# Designing a minibinder against ribosomal protein L22

The target is 50S ribosomal protein L22 from an unclassified member of the Microgenomates group.

Target sequence: MTLIKARNKFVRMSPRKIRQLVDHVKALSPAMALSQLEFVPKAAALPLAKTIRQAIANASHNLKIDQKSLKFKEIFVDEGKAAKRADKSHGSRFDRGIIKKKNSHITVILESR

Starting binder sequence: GIEERADSVVEFIRRKSNKADRLLERAREAVRRLDEREFKRLAKRIMHTLWDEISSEDWFYTLRKFLSIIEDLANQ

The two are predicted to dock like this:
Amino acid sequence: MTLIKARNKFVRMSPRKIRQLVDHVKALSPAMALSQLEFVPKAAALPLAKTIRQAIANASHNLKIDQKSLKFKEIFVDEGKAAKRADKSHGSRFDRGIIKKKNSHITVILESR
Amino acid sequence: GIEERADSVVEFIRRKSNKADRLLERAREAVRRLDEREFKRLAKRIMHTLWDEISSEDWFYTLRKFLSIIEDLANQ
């Protein structure tokens, strides 16, 4: 049994949004997961699909593993450090907002049969 | 067969929302013509329209049915 990993770091998307999709696709084959994600009208589908495609490519290109033999071992999303920036448009501290932009690290682990 | 399954999915959706009714009618016509390409295009628009209209469970159930129909049309 061979494990194949792909990771997509610093995705500017909250982990909750990505995990919602993971819960719906993790029981599917990788090929079926990509087919379903094609129909999802959410930006979160793009980085998840990208990570799945990279994992499949790693298996087929680097290890010559048949895509049909692949299944998900694990998909998980880690919370990344939030990006912070100050709004300095007026110079007054009362006009400043701290904008926190969540990010995520997506990990896809496939196994070969 | 396939027309019956398409009619069943359309009925299921119409009970939940009327926002995709025109698209659903066109999708039924595409199935009757065995037009896989047009049905797939309409299915994407329907799934986009329904994203905020029905529950997550119903949305993915509908998608599974549409993907089954697409597969069967491709095999005609």

All structures and outcomes here are computed predictions, not experimental measurements.

## 1. Candidate A43E

Mutant: A43E; predicted classification: strongly affinity-reducing. In the starting design, A43 on the binder's helix 3 just grazes the target's F39. With glutamate there, the complex cannot be modelled with confidence, so there are no new contacts to inspect. A longer, charged side chain probably fits poorly so close to an aromatic ring. The starting design remains the running best.

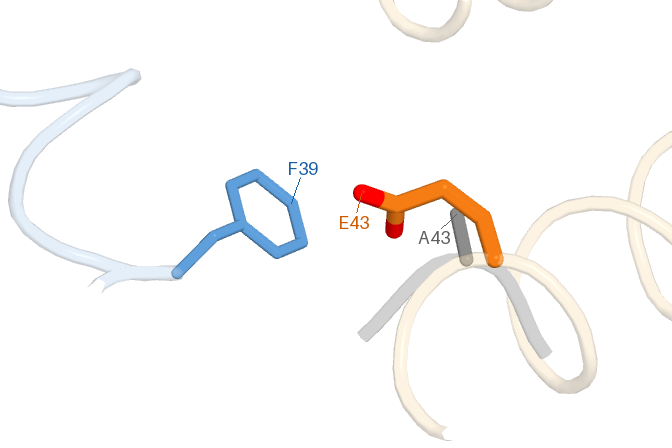
A43E beside the target's F39, with the old side chain in gray, the new one in orange and target residues in blue. Throughout, dashed lines are the polar contacts of just the one model drawn; the text follows the consensus of the predictions, so the two can differ.

## 2. Candidate H48I

The H48I mutation is predicted to leave affinity for the target about unchanged. H48, on binder helix 3, rests against the target's loop residue P41, which isoleucine only brushes. Elsewhere, binder F60 and L67 gain packing on target V40 and S35, respectively, while binder K44 stops packing on target E38. These gains and losses may cancel, and H48 stays.

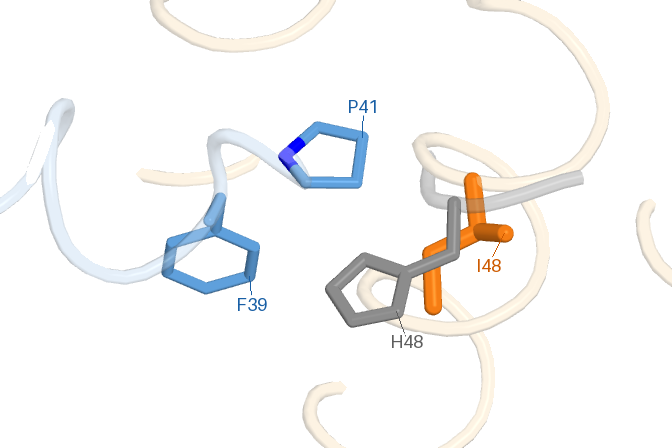
H48I with the target's F39 and P41.

## 3. Candidate L63F

The predicted affinity conferred by L63F trails that of the running best. L63, on binder helix 4, packs against the target's Q36 and F39, and the phenylalanine version yields no reliable binding arrangement. Both side chains are hydrophobic, so the likely difficulty is shape: a broad, rigid ring may not fit where a branched leucine does. L63 is retained.

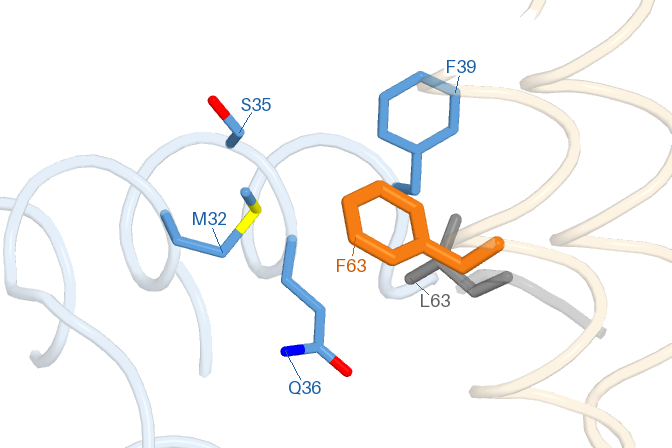
L63F with the target's M32, S35, Q36 and F39.

## 4. Candidate H48R

With H48R in place, the binder appears in the prediction to outbind the running best. Arginine packs on the target's P41 as histidine did, and binder L67 gains contact with target S35. That gain also accompanied H48I, which made no difference, so the contacts do not fully explain this result. Arginine's long, flexible chain may lie against the proline ring more comfortably than either alternative. H48R joins the running best.

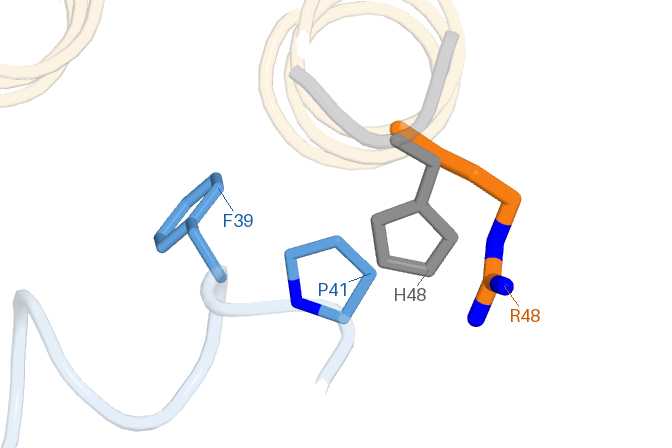
H48R with the target's F39 and P41.

## 5. Candidate F60I

F60I, compared with the running best, is predicted to reduce affinity for the target sharply. Both the old and the new side chain pack from binder helix 4 onto the target's H24. The differences lie elsewhere: neighbouring binder W59 loses its hold on target P41, and binder M47 comes against target F39. The cost may therefore come from how the surrounding residues settle in this particular sequence. F60 stays.

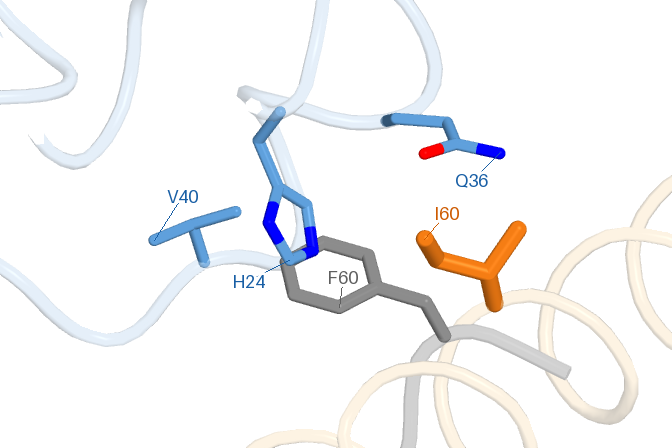
F60I with the target's H24, Q36 and V40.

## 6. Candidate R28K with W59R

R28K with W59R — predicted call: better. Position 28, on binder helix 2, makes no lasting contact with the target as arginine or as lysine. On helix 4, W59 packed against the target's V40 and P41, and arginine gives up that packing. Meanwhile, binder A43 settles onto target F39, and binder D52 forms a salt bridge with target K42.

Removing a bulky tryptophan may let helix 3 sit more favorably, but neither mutation is tested alone, so the credit belongs to the pair. Both are carried forward.

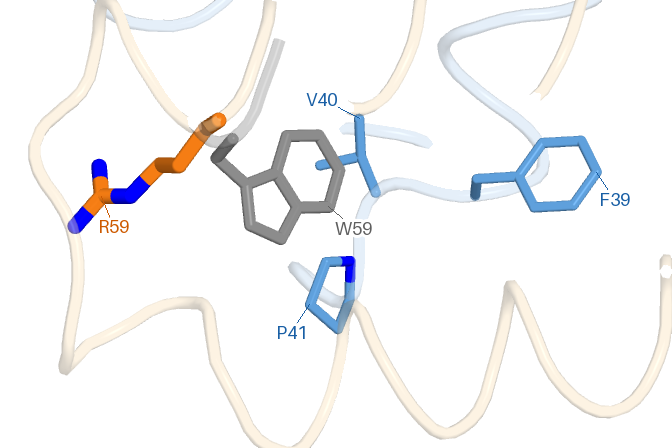
W59R with the target's F39, V40 and P41.

## 7. Candidate F60I with K28 and R59 present

Mutant: F60I; predicted classification: strongly affinity-enhancing. Isoleucine keeps the packing on the target's H24, and the position now also makes a backbone hydrogen bond to target Q36. The smaller side chain may let helix 4 approach closely enough to form it.

This same mutation fared badly in candidate 5, and the backgrounds differ only by R28K and W59R. The adjacent position 59 is the likelier influence, although that is an inference. The effect of a mutation can reverse when the sequence around it changes. F60I enters the running best.

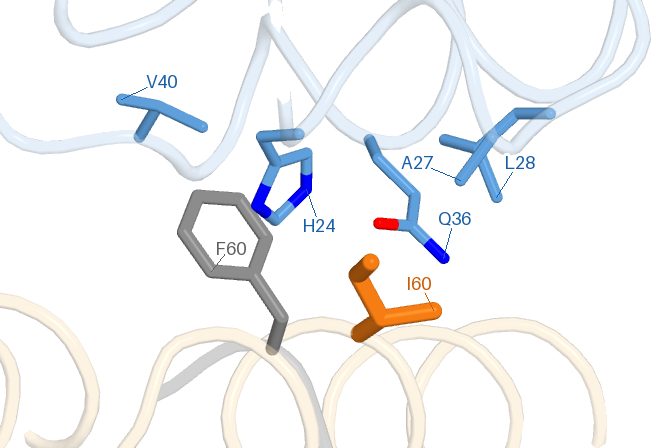
F60I with the target's H24, A27, L28, Q36 and V40.

## 8. Candidate L67G

The L67G mutation is predicted to compromise affinity for the target severely. L67, on binder helix 4, covers the target's S35, Q36 and F39, whereas glycine holds on to none of them. Binder I60 also loses its backbone hydrogen bond to Q36, and a new contact between binder M47 and F39 evidently does not compensate. Glycine has no side chain to pack and tends to destabilize helices, and both effects could contribute. L67 stays.

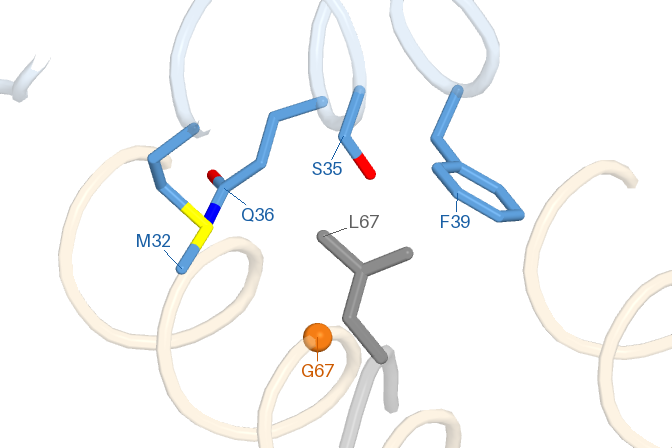
L67G with the target's M32, S35, Q36 and F39.

## 9. Candidate L63N

The predicted affinity conferred by L63N falls far below that of the running best. Asparagine still packs against the target's Q36 and F39, as leucine did, and even adds a hydrogen bond to Q36. However, burying a polar amide means stripping away its water, and one hydrogen bond may not repay that cost or replace leucine's hydrophobic surface. An added contact need not mean a better interface. L63 is kept.

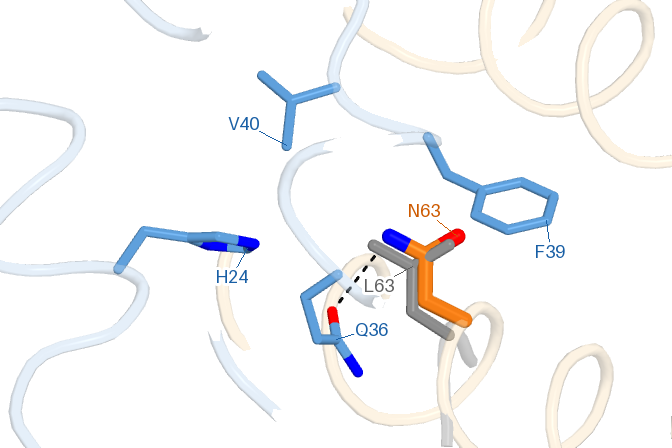
L63N with the target's H24, Q36, F39 and V40.

## 10. Candidate I70A

With I70A in place, the binder is expected to underperform the running best. I70, farther along binder helix 4, packs on the target's F39, and alanine makes no persistent contact. Its methyl group is presumably too short to reach the ring, leaving some hydrophobic surface uncovered. I70 remains.

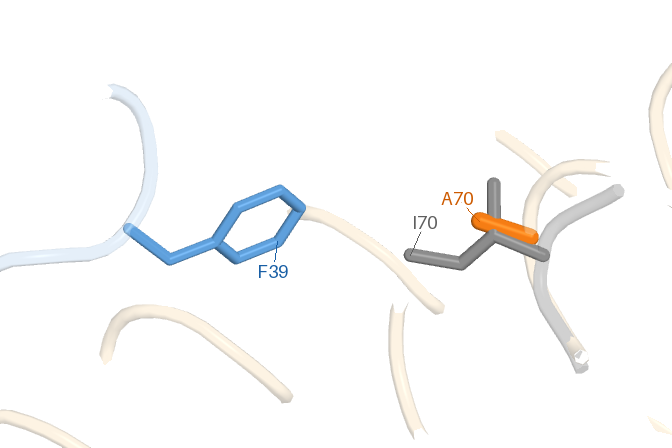
I70A with the target's F39.

## 11. Candidate I60V

I60V, compared with the running best, is predicted to roughly preserve affinity for the target. Valine keeps both the packing on the target's H24 and the backbone hydrogen bond to target Q36. It is nonpolar and beta-branched like isoleucine but one carbon smaller, which suggests that the extra carbon contributes little. With no clear gain, the running best keeps I60.

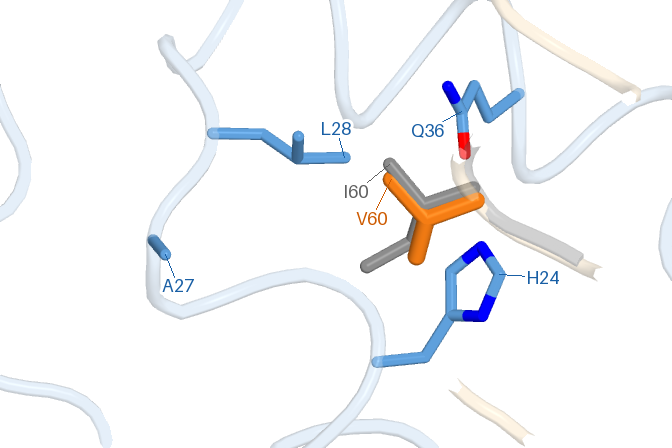
I60V with the target's H24, A27, L28 and Q36.

## 12. Candidate I60S

I60S — predicted call: worse. Serine only skims the target's H24, L28 and Q36, so both the firm packing on H24 and the backbone hydrogen bond to Q36 disappear. Comparison with valine suggests that this position needs some nonpolar bulk. Even a hydrogen bond made by the backbone can depend on a side chain to seat the helix. I60 stays.

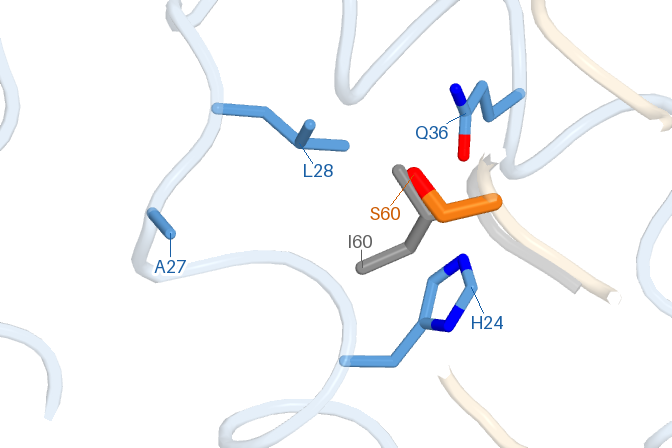
I60S with the target's H24, A27, L28 and Q36.

## 13. Candidate R48Y with I60F

Mutant: R48Y with I60F; predicted classification: strongly affinity-reducing. Tyrosine at binder position 48 packs on the target's P41, as arginine does. Phenylalanine at 60 still meets target H24, but the backbone hydrogen bond to target Q36 is gone. I60F undoes the large gain of candidate 7 and could explain the drop by itself, so the effect of tyrosine remains unknown. Neither mutation is kept.

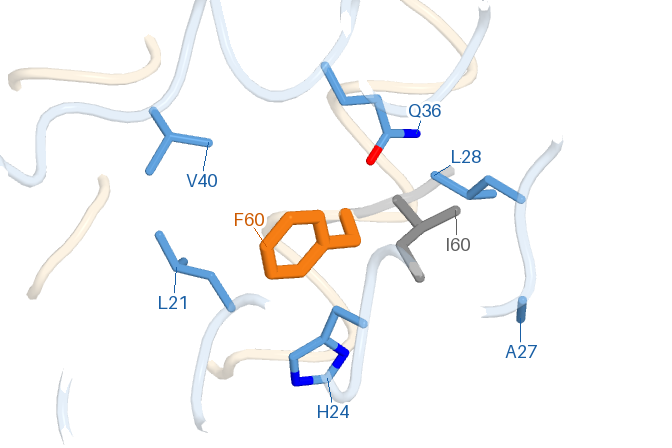
I60F with the target's L21, H24, A27, L28, Q36 and V40.

## 14. Candidate I70L

The I70L mutation is expected to leave affinity for the target much as it is. Leucine packs on the target's F39 just as isoleucine does. Together with the alanine result, this suggests that binder position 70 needs enough hydrophobic reach to meet the ring, while the exact branching matters little. The running best retains I70.

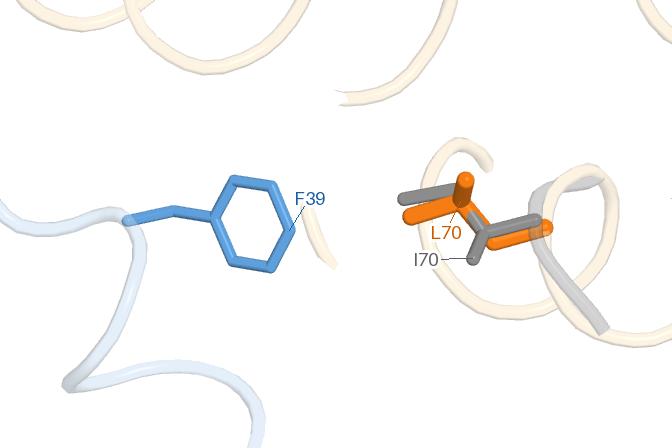
I70L with the target's F39.

## 15. Candidate L67A with D72A

The predicted affinity conferred by L67A with D72A trails that of the running best by a wide margin. Alanine at 67 packs on the target's M32 in place of S35, Q36 and F39. Position 72, also on binder helix 4, has no stable target contact before or after.

The wider interface shifts too. Binder M47, W51 and R59 gain packing on target F39, L21 and H24, respectively, but binder K40 loses its salt bridge to target E38, and binder I60 its backbone hydrogen bond to Q36. L67A is the likelier cause, though this pair alone cannot establish that. Both mutations are dropped.

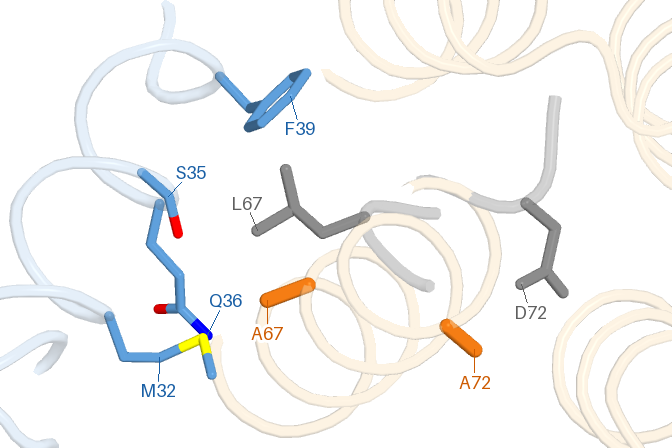
L67A and D72A with the target's M32, S35, Q36 and F39.

## 16. Candidate L67A

With L67A alone in place, the binder is predicted to fall far short of the running best. Alanine makes only glancing contact with the target's M32 and S35. Binder S56 gains a hydrogen bond to target H24, but binder I60 again loses its bond to target Q36. L67A is thus sufficient for a large loss without D72A. Because alanine favors helices, missing side-chain packing is a better explanation than a weakened helix. L67 stays.

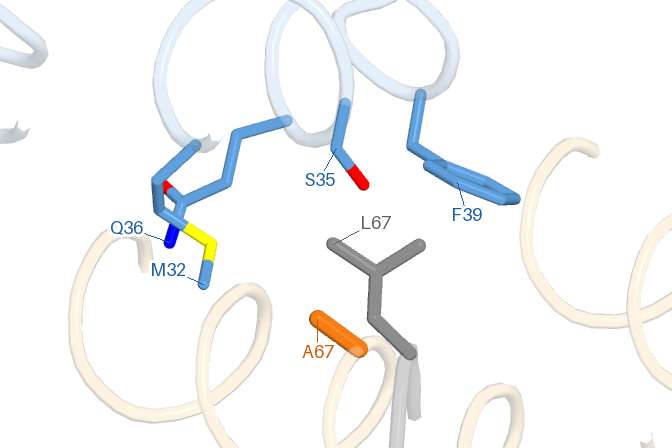
L67A with the target's M32, S35, Q36 and F39.

## 17. Candidate L63Y

L63Y, compared with the running best, is predicted to reduce affinity for the target greatly. Leucine's fit against the target's Q36 and F39 gives way to a complex whose arrangement is uncertain, as happened with phenylalanine. Tyrosine probably combines the drawbacks suspected earlier at this position, an oversized ring and a polar group that is costly to bury. L63 remains.

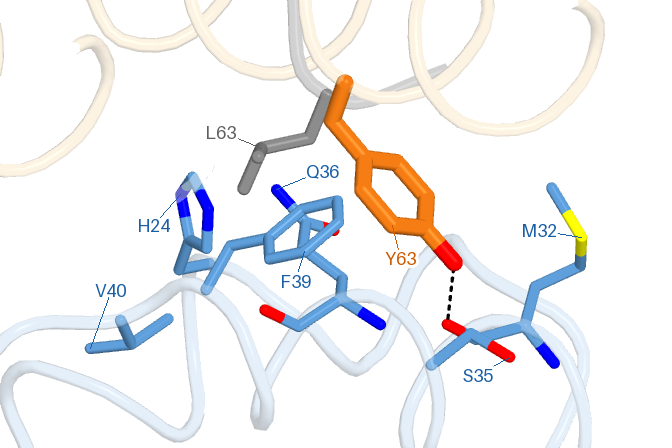
L63Y with the target's H24, M32, S35, Q36, F39 and V40.

## 18. Candidate L67H

L67H — predicted call: much worse. Histidine packs on the target's M32 and abandons leucine's contacts with S35, Q36 and F39. Unlike glycine and alanine, it has ample bulk, so size alone does not satisfy this position. Its flat, polar ring seems poorly matched to the surface that leucine covers. L67 is retained.

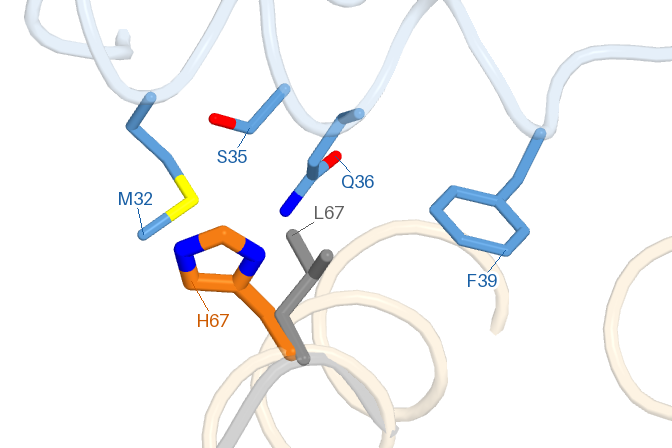
L67H with the target's M32, S35, Q36 and F39.

## 19. Candidate L67I

Mutant: L67I; predicted classification: affinity-neutral. Isoleucine keeps the packing on the target's S35 and Q36 while exchanging F39 for M32. Direct contact with F39 therefore seems dispensable at this position. What leucine and isoleucine share, and glycine, alanine and histidine lack, is a sizeable aliphatic side chain lying against S35 and Q36. The running best keeps L67.

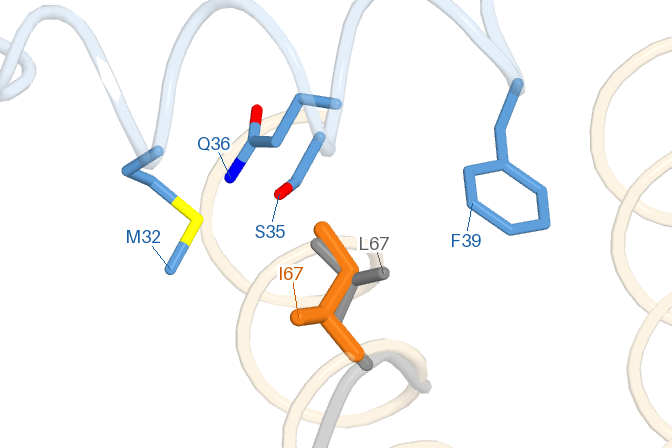
L67I with the target's M32, S35, Q36 and F39.

## The final design and what the target wants

The overall best is candidate 7, which carries R28K, H48R, W59R and F60I. Its interface is modelled with confidence, and it is predicted to bind far better than the starting design.

Final binder sequence: GIEERADSVVEFIRRKSNKADRLLERAKEAVRRLDEREFKRLAKRIMRTLWDEISSEDRIYTLRKFLSIIEDLANQ

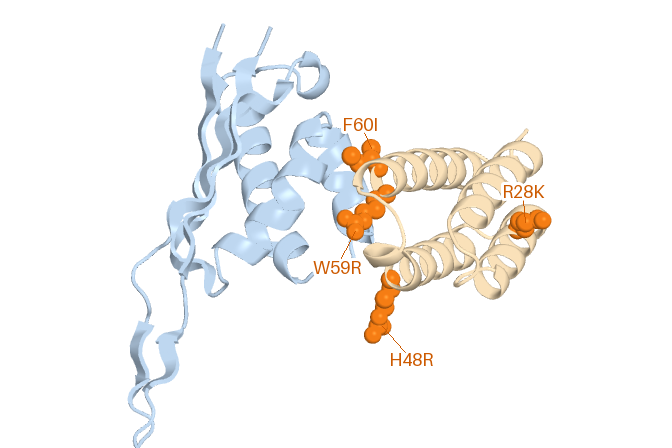
The final complex, with the target in pale blue, the binder in pale orange and side chains that differ from the start as orange spheres.

The predictions favor a binder that surrounds the target's F39 from helices 3 and 4 and lays aliphatic side chains along target H24, S35 and Q36. On binder helix 4, they favor isoleucine or valine at 60, leucine at 63, and leucine or isoleucine at 67 and 70. The preference at 60 holds with K28 and R59 present, whereas phenylalanine does better in the background with R28 and W59.

On binder helix 3, the predictions favor alanine over glutamate at 43, beside target F39, and arginine over histidine or isoleucine at 48, against target P41. Binder K40 and K44 form salt bridges with target E38 and pack on F39, while binder W51 covers target H24, V40, P41 and K42. These residues are never varied, so their importance is inferred from contacts alone.

The predictions disfavor aromatic rings or asparagine at 63, serine or a return to phenylalanine at 60, glycine, alanine or histidine at 67, and alanine at 70. Along helix 4, they most consistently favor medium-sized, branched, nonpolar side chains that fill the available space without crowding it.